Researcher: This site mixes greasy side chains with histidines and positively charged residues, so a binder has to cover hydrophobic surface while finding partners for the polar groups beside it. The target is 2,4-dihydroxyhept-2-ene-1,7-dioic acid aldolase from Alphaproteobacteria, possibly just one domain of it, and the binder is a nanobody.

Target sequence: MTRSATTTIHSTKAGSYLQQLCKHFGHKVEADFTPNSGWIKFGFGRADLSAEPDCLKMTATSDDPQALATLKQVLASHLERFAFREDLRIDWKE

Starting nanobody: QVQLQESGGGLVQAGGSLRLSCAASGRTSDIEFMGWYRQAPGKERELVATIFDDGDTQYADSVRGRFTIARDNAKNTVYLQMNSLNPEDTAVYYCNADVLDLRRGVLDDYWGQGTQVTVSS

Structure prediction before any mutation:
């Protein structure tokens, strides 16, 4: 049973964060990106990212509820570190 | 399991320097990033610097140009070189590491006990 969660984050640095996330994980797993879209294929799930000038959207997908929870935490923790100068709110909807 | 041990704190006069160390032991191969936080009395803990496993670094604006984070892979140790210290840098400094097991999909974070840095004017 495939499950997904989505978060939409307000930031003018959305494109920069998208590239940082995809580039960082691309050293470890299969990932790719353009200036405004990207994806990361983890062994336990997948992240899809899109960026508009003021908005970053991340979608986490997995077949396992625990793996989905981990994927949400992985994405959020890395984004919070990349965006430490901002007080980003990361709220997931399933 | 990862254990983190900070050292190098102490009392220093304004304008001086200190070098903090954080030695990691245990299962250190899955560390994603390590960093330093600090907490001054009556304030929230704040991020000071991060070093990622690929060598990238980031710094809080308040310490940029004065502090340098570096890693010694042979010793599994992360350093924070703190130069041009001022009284506002007085805080307990905590080492932190995030560990991600990509095969199992498990994320854990670990913290040291903290080391006191006191900068006198």

Modeller: All the structures and outcomes here are predicted, not measured. Numbering runs sequentially along each chain, not by an antibody scheme. Every mutation is in the nanobody, and each mutant is compared with the parent, the best design so far.

Researcher: What is the expected effect of E32P with Y59E?

Modeller: Binding is likely impaired, so the parent stays. In the parent, CDR1's E32 hydrogen-bonds to target H24 and H78 and forms a salt bridge with K28, while the backbone of CDR2's Y59 bonds to target R85. Proline cannot supply E32's polar contacts, but the mutant has no reliable pose, so any explanation is tentative.

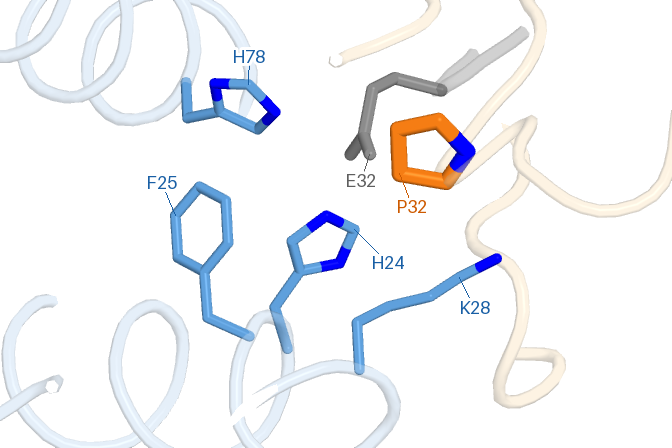
E32P is shown with target H24, F25, K28 and H78, with the old side chain gray, the new one orange and target residues blue. In every panel, a dashed line is a polar contact in that particular model; the text goes by what most predictions agree on, which may be fewer bonds.

Researcher: Is binding diminished in the Q58E mutant?

Modeller: No, it is predicted to be about the same, and the parent stays. This CDR2 residue keeps touching target F84, loses F82 and gains a salt bridge with R85. The new charge pairing may just offset the lost packing.

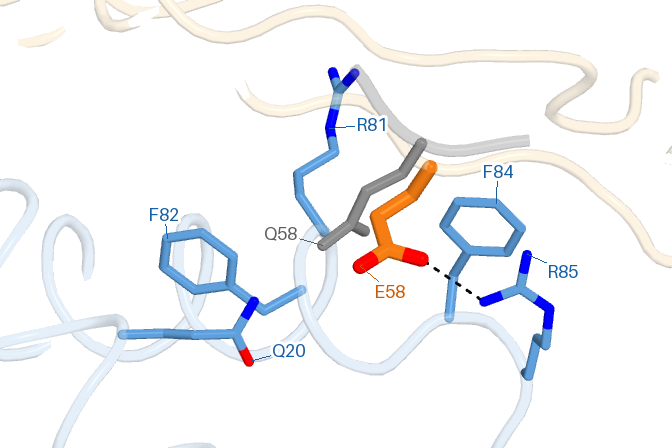
Q58E is shown with target R81, F82, F84 and R85.

Researcher: If I introduce G105A and L107M, does binding go down?

Modeller: No, predicted binding rises sharply, and this becomes the parent. In CDR3, A105 keeps glycine's backbone hydrogen bond to target T70 and adds packing against F44 and A67. M107 lies against target Q73 and V74, as leucine does, and gains a backbone bond to Q73. The loop seems better seated, though neither mutation can take sole credit.

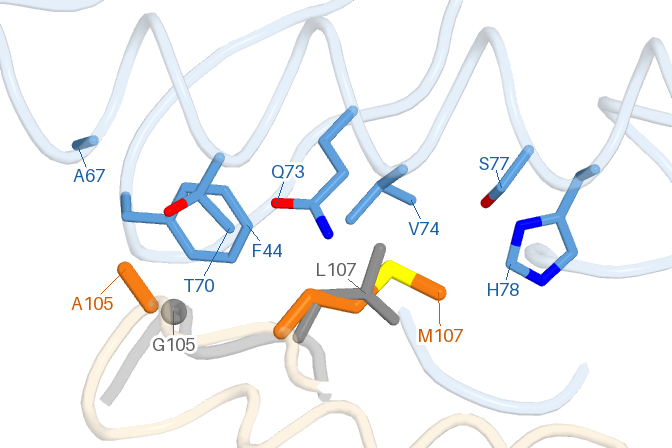
G105A and L107M are shown with target F44, A67, T70, Q73 and V74.

Researcher: What should I expect from F33M with A105E?

Modeller: Probably weaker binding, so neither is kept. M33 in CDR1 retains phenylalanine's contacts with target H78 and R81 and adds S77. E105 still meets target F44 and T70, but loses A67 and brings its negative charge near D64. The binder's L102 also leaves target F42. Repulsion is a plausible cause, although losing the aromatic ring may contribute.

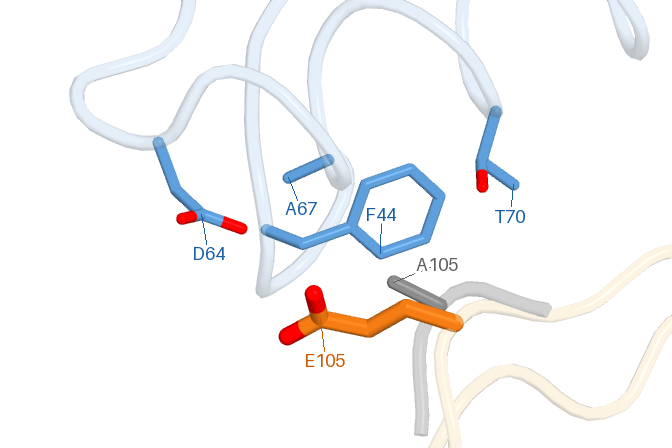
A105E is shown with target F44, D64, A67 and T70.

Researcher: Does L100I with L102I diminish binding?

Modeller: Yes, severely in the prediction, and the parent stays. In CDR3, position 100 still touches target V74, but 102 shifts from target F42 to F44, and the binder's M107 loses its backbone bond to Q73. Isoleucine branches closer to the backbone than leucine, so this surface may select for shape as well as greasiness.

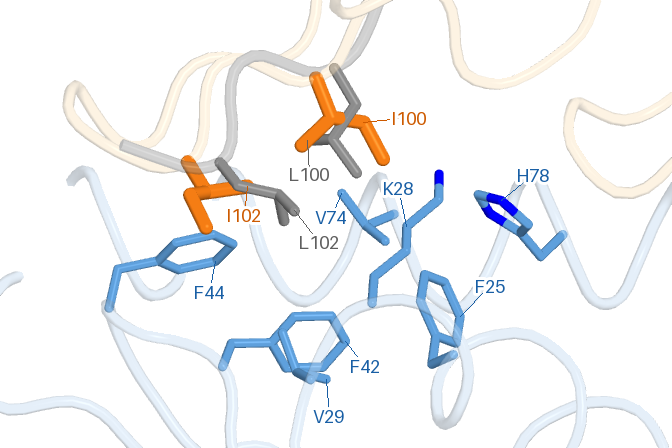
L100I and L102I are shown with target V29, F42, F44 and V74.

Researcher: And if I introduce F52R and Y59W, does it drop?

Modeller: No, modelled binding holds steady, so the parent is unchanged. CDR2's F52 rests against target H24, H78, R81 and F82, whereas arginine keeps only H24, adding a hydrogen bond to it. W59 makes a backbone bond to target R85, which tyrosine only grazes in this parent. Elsewhere, the binder's Q58 gains a bond to target R81, while Y37 loses one. Gains and losses may cancel.

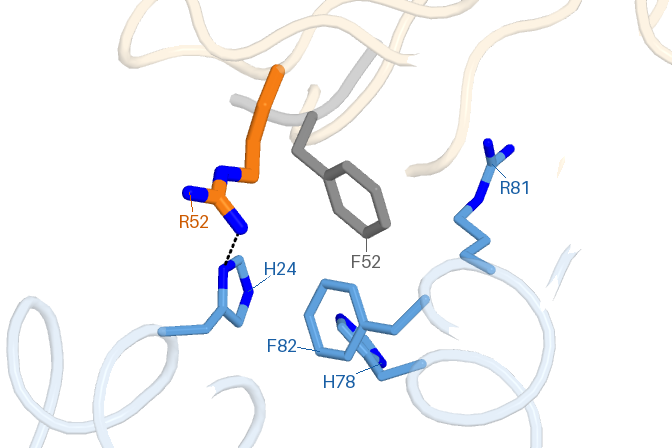
F52R is shown with target H24, H78, R81 and F82.

Researcher: What is the forecast for E32D with M107V?

Modeller: Likely comparable binding, and neither is carried forward. Aspartate is shorter but preserves the hydrogen bonds to target H24 and H78 and the salt bridge with K28, suggesting that the carboxylate matters more than its reach. V107 still contacts target Q73 and V74, though without the backbone bond.

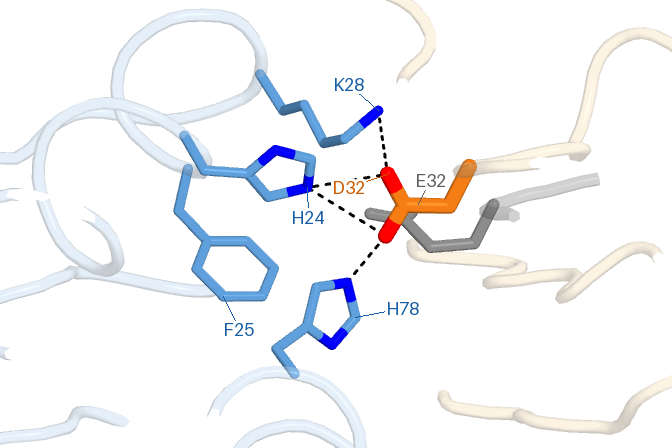
E32D is shown with target H24, F25, K28 and H78.

Researcher: Is binding diminished by E32G with L100A?

Modeller: Yes, a large loss is predicted, and the parent stays. Glycine gives up the bonds to target H24, H78 and K28, and alanine hardly reaches V74, which leucine covers. The binder's M107 also loses its bond to target Q73. Polar and hydrophobic contacts vanish together, so their shares cannot be separated.

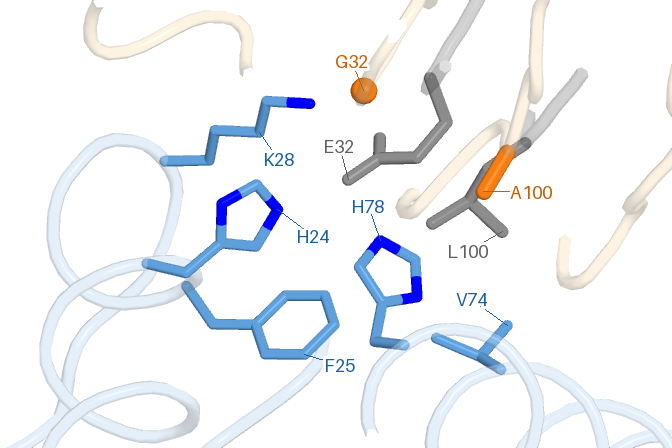
E32G and L100A are shown with target H24, K28, V74 and H78.

Researcher: So if I introduce M107N, does binding go down?

Modeller: No, it is expected to go up, making this the new parent. Asparagine retains methionine's backbone bond to target Q73 and its packing on Q73 and V74, then adds a side-chain hydrogen bond to Q73. An amide apparently suits this partly polar stretch of helix.

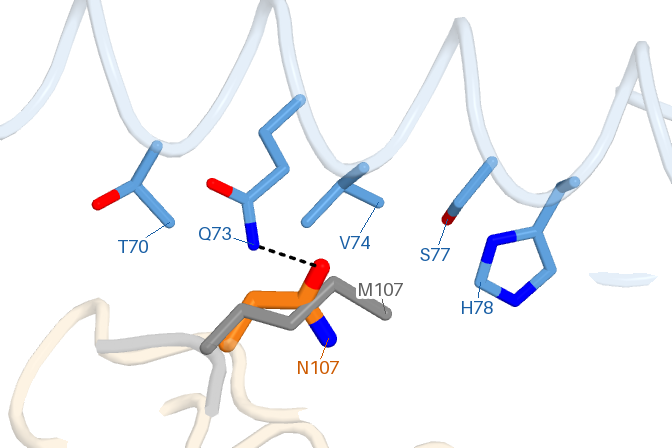
M107N is shown with target Q73, V74 and S77.

Researcher: How is Y59F expected to compare?

Modeller: Predicted binding is much the same, so tyrosine stays. Both residues bond to target R85 through the backbone, which probably explains why the hydroxyl is dispensable.

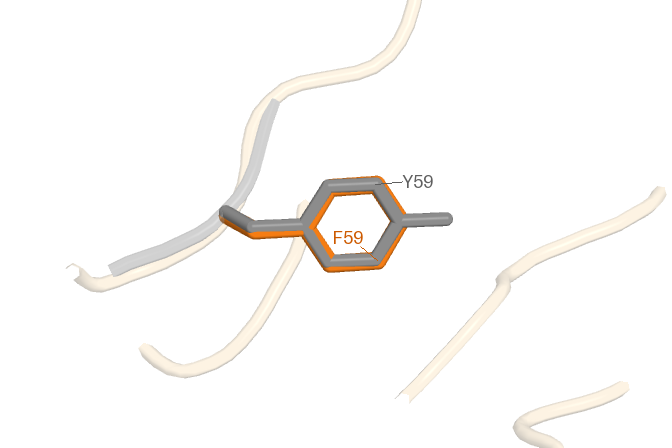
Y59F is shown, with no target residue close enough to be drawn.

Researcher: Does the F33Q, M34D mutant bind less well?

Modeller: Yes, far less well by prediction, and it is set aside. Q33 keeps contact with target H78 and R81 and adds hydrogen bonds to both. Position 34 scarcely meets R81 before or after. However, the binder's Y37 and L47 stop packing on R81, and T50 loses its hydrogen bond to it. Position 34 usually points into a nanobody's core, where a charge could be disruptive, though either mutation may be responsible.

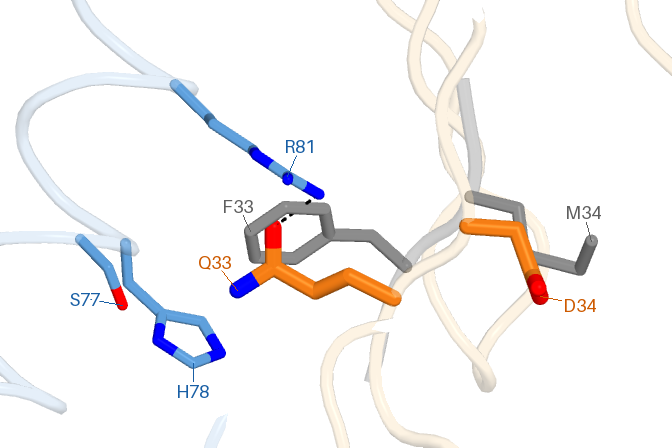
F33Q and M34D are shown with target S77, H78 and R81.

Researcher: If I introduce D54S and D98N, does binding fall?

Modeller: No, computed binding improves, and both enter the parent. CDR2's D54 only brushes target H24 and H27, and serine makes no consistent contact. CDR3's position 98 remains marginal to target S77 and H78. The binder's N107 moves its side-chain bond from target Q73 to S77. Two negative charges are gone, but the contacts don't clearly explain the gain.

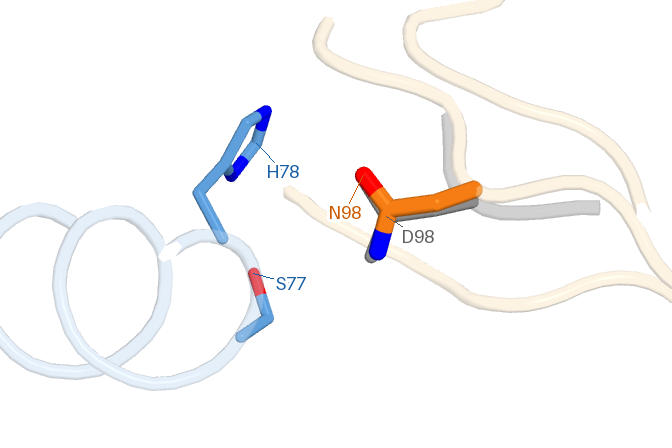
D98N is shown with target S77 and H78.

Researcher: What is predicted for F52L with Y59F?

Modeller: Binding is likely much impaired, so the parent stays. F52 touches target R81 and F82, while leucine keeps only F82. F59 loses the backbone bond to target R85. The binder's Y37, L47 and T50 also lose contacts with R81. Since Y59F alone is neutral in an earlier parent, suspicion falls on F52L.

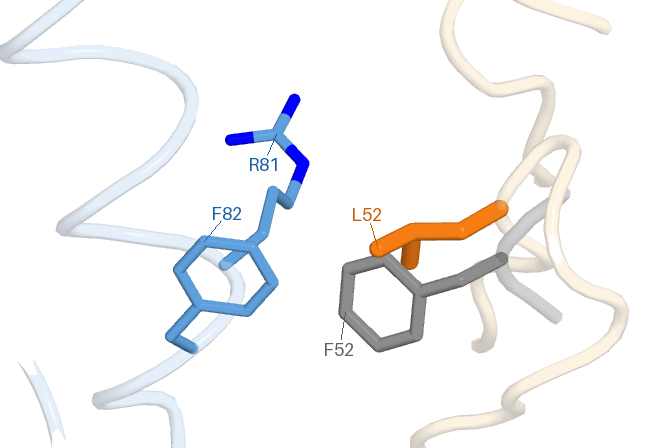
F52L is shown with target R81 and F82.

Researcher: Is binding diminished when F52L comes with L102Y?

Modeller: Yes, the predicted drop is large, and neither is kept. Y102 retains leucine's contacts with target V29 and F42 and reaches F25 and K28 too. But L52 again misses target R81, and the same Y37, L47 and T50 contacts disappear. The extra packing does not rescue this mutant, and tyrosine's own effect remains unclear.

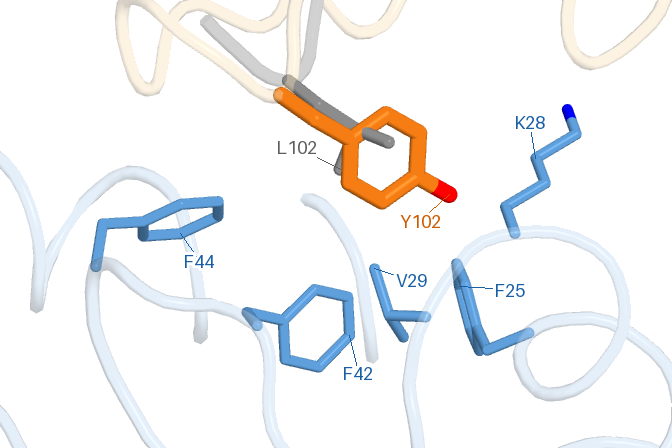
L102Y is shown with target F25, K28, V29 and F42.

Researcher: So if I introduce D53E, does binding go down?

Modeller: No, it holds steady in the prediction, and aspartate stays. Either acid at this CDR2 position forms a salt bridge with target K28. Glutamate adds packing against that lysine, while the binder's L102 loses target F42. The charge pairing seems to tolerate either length.

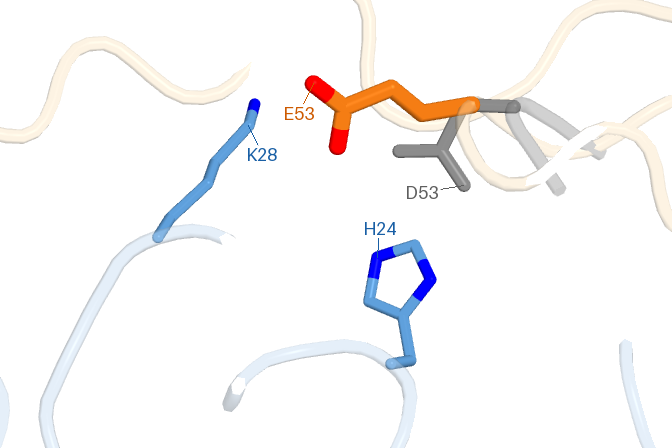
D53E is shown with target H24 and K28.

Researcher: What is the expected outcome of N98Y with L102M?

Modeller: Likely weaker binding, leaving the parent in place. Y98 presses against target S77 and H78, which asparagine hardly reaches, and M102 adds target F25 to V29 and F42. Meanwhile, the binder's T50 and N96 lose hydrogen bonds to target R81, and Y37 loses its packing there. The added bulk may unsettle the arrangement around that arginine.

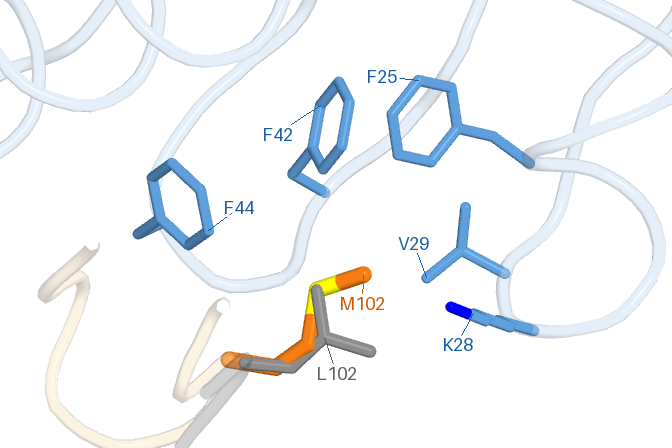
L102M is shown with target F25, V29 and F42.

Researcher: Does F52L by itself diminish binding?

Modeller: Yes, predicted binding falls steeply, so phenylalanine stays. Leucine keeps target F82 but loses R81, as do the packing contacts of the binder's Y37 and L47 and the hydrogen bond from T50. This mutation alone is enough to account for the large losses in those F52L pairs. The ring probably helps position R81, although the earlier mutant with F52R and Y59W shows it is not essential in every setting.

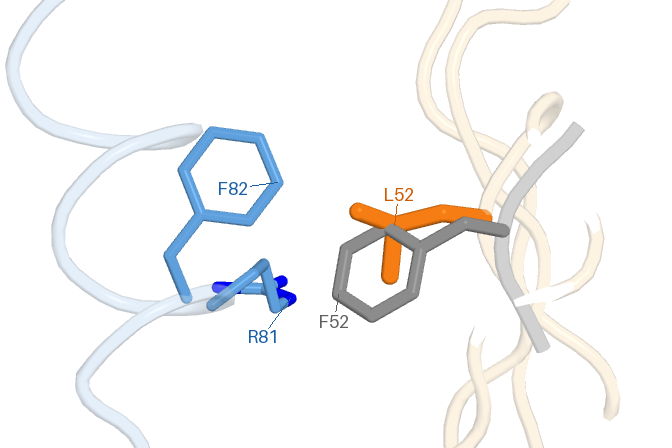
F52L is shown with target R81 and F82.

Researcher: If I introduce E32L, does it drop?

Modeller: Yes, heavily according to the model, so glutamate stays. Leucine still lies against target K28 and H78 but cannot form the salt bridge or the hydrogen bonds to H24 and H78. The binder's T50 and N107 also lose bonds to target R81 and S77. Filling this spot seems insufficient without the carboxylate.

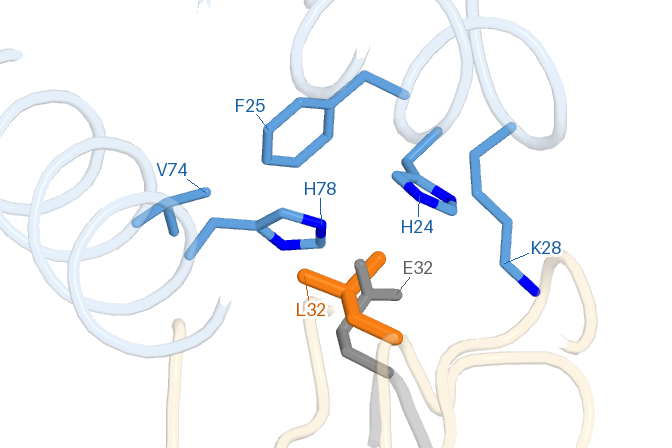
E32L is shown with target H24, K28 and H78.

Researcher: What should I expect from F33Y with F52L?

Modeller: Binding is likely impaired, and the parent stays. Y33 contacts target H78 and R81 as phenylalanine does. L52 now keeps both R81 and F82, and the binder's T50 bond survives, but Y37 and L47 lose packing on R81, and L47 also leaves target F84. The predicted loss is milder than with F52L alone, so tyrosine may partly compensate.

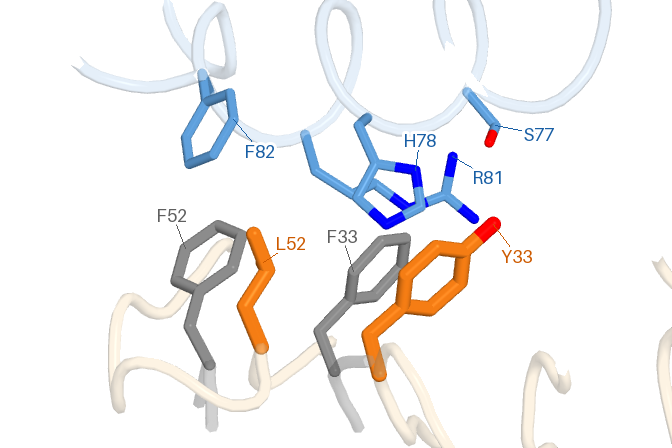
F33Y and F52L are shown with target H78, R81 and F82.

Researcher: Which design comes out best overall?

Modeller: The one carrying D54S, D98N, G105A and L107N. It is predicted to bind far better than the starting nanobody, with a confidently modelled interface.

Final nanobody: QVQLQESGGGLVQAGGSLRLSCAASGRTSDIEFMGWYRQAPGKERELVATIFDSGDTQYADSVRGRFTIARDNAKNTVYLQMNSLNPEDTAVYYCNANVLDLRRAVNDDYWGQGTQVTVSS

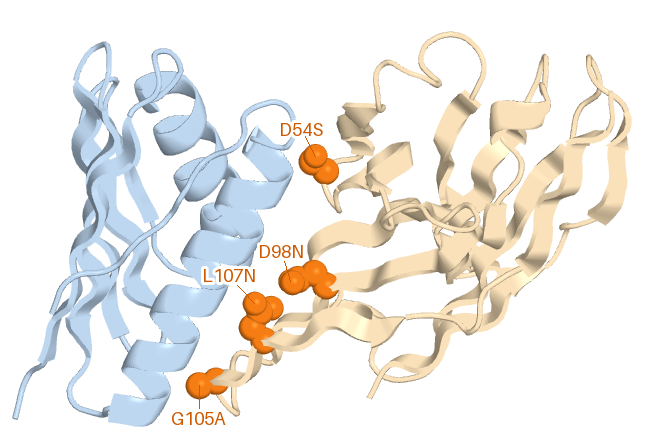
The whole final complex is shown, with the target pale blue, the binder pale orange and side chains that differ from the start as orange spheres.

Researcher: What does this target want from a binder?

Modeller: The predictions favor an acid at binder position 32, facing target H24, K28 and H78, with another at 53 for K28. They favor keeping target R81 surrounded by the binder's F33, Y37, L47, T50, F52 and N96. Binder positions 58 and 59 are more forgiving, alongside the salt bridge from D61 to target R85.

In CDR3, they favor leucines at 100 and 102 against target V74, V29 and F42, a small alanine at 105 against F44, and asparagine at 107 beside Q73 and S77. Neutral residues at binder positions 54 and 98 are favored as a pair.

They argue against leucine at 32 or 52 and, less certainly because the mutations come in pairs, against acids at 34 or 105, isoleucines at 100 and 102, and added bulk at 98. New contacts tend to bring no predicted benefit when those around target R81 are lost.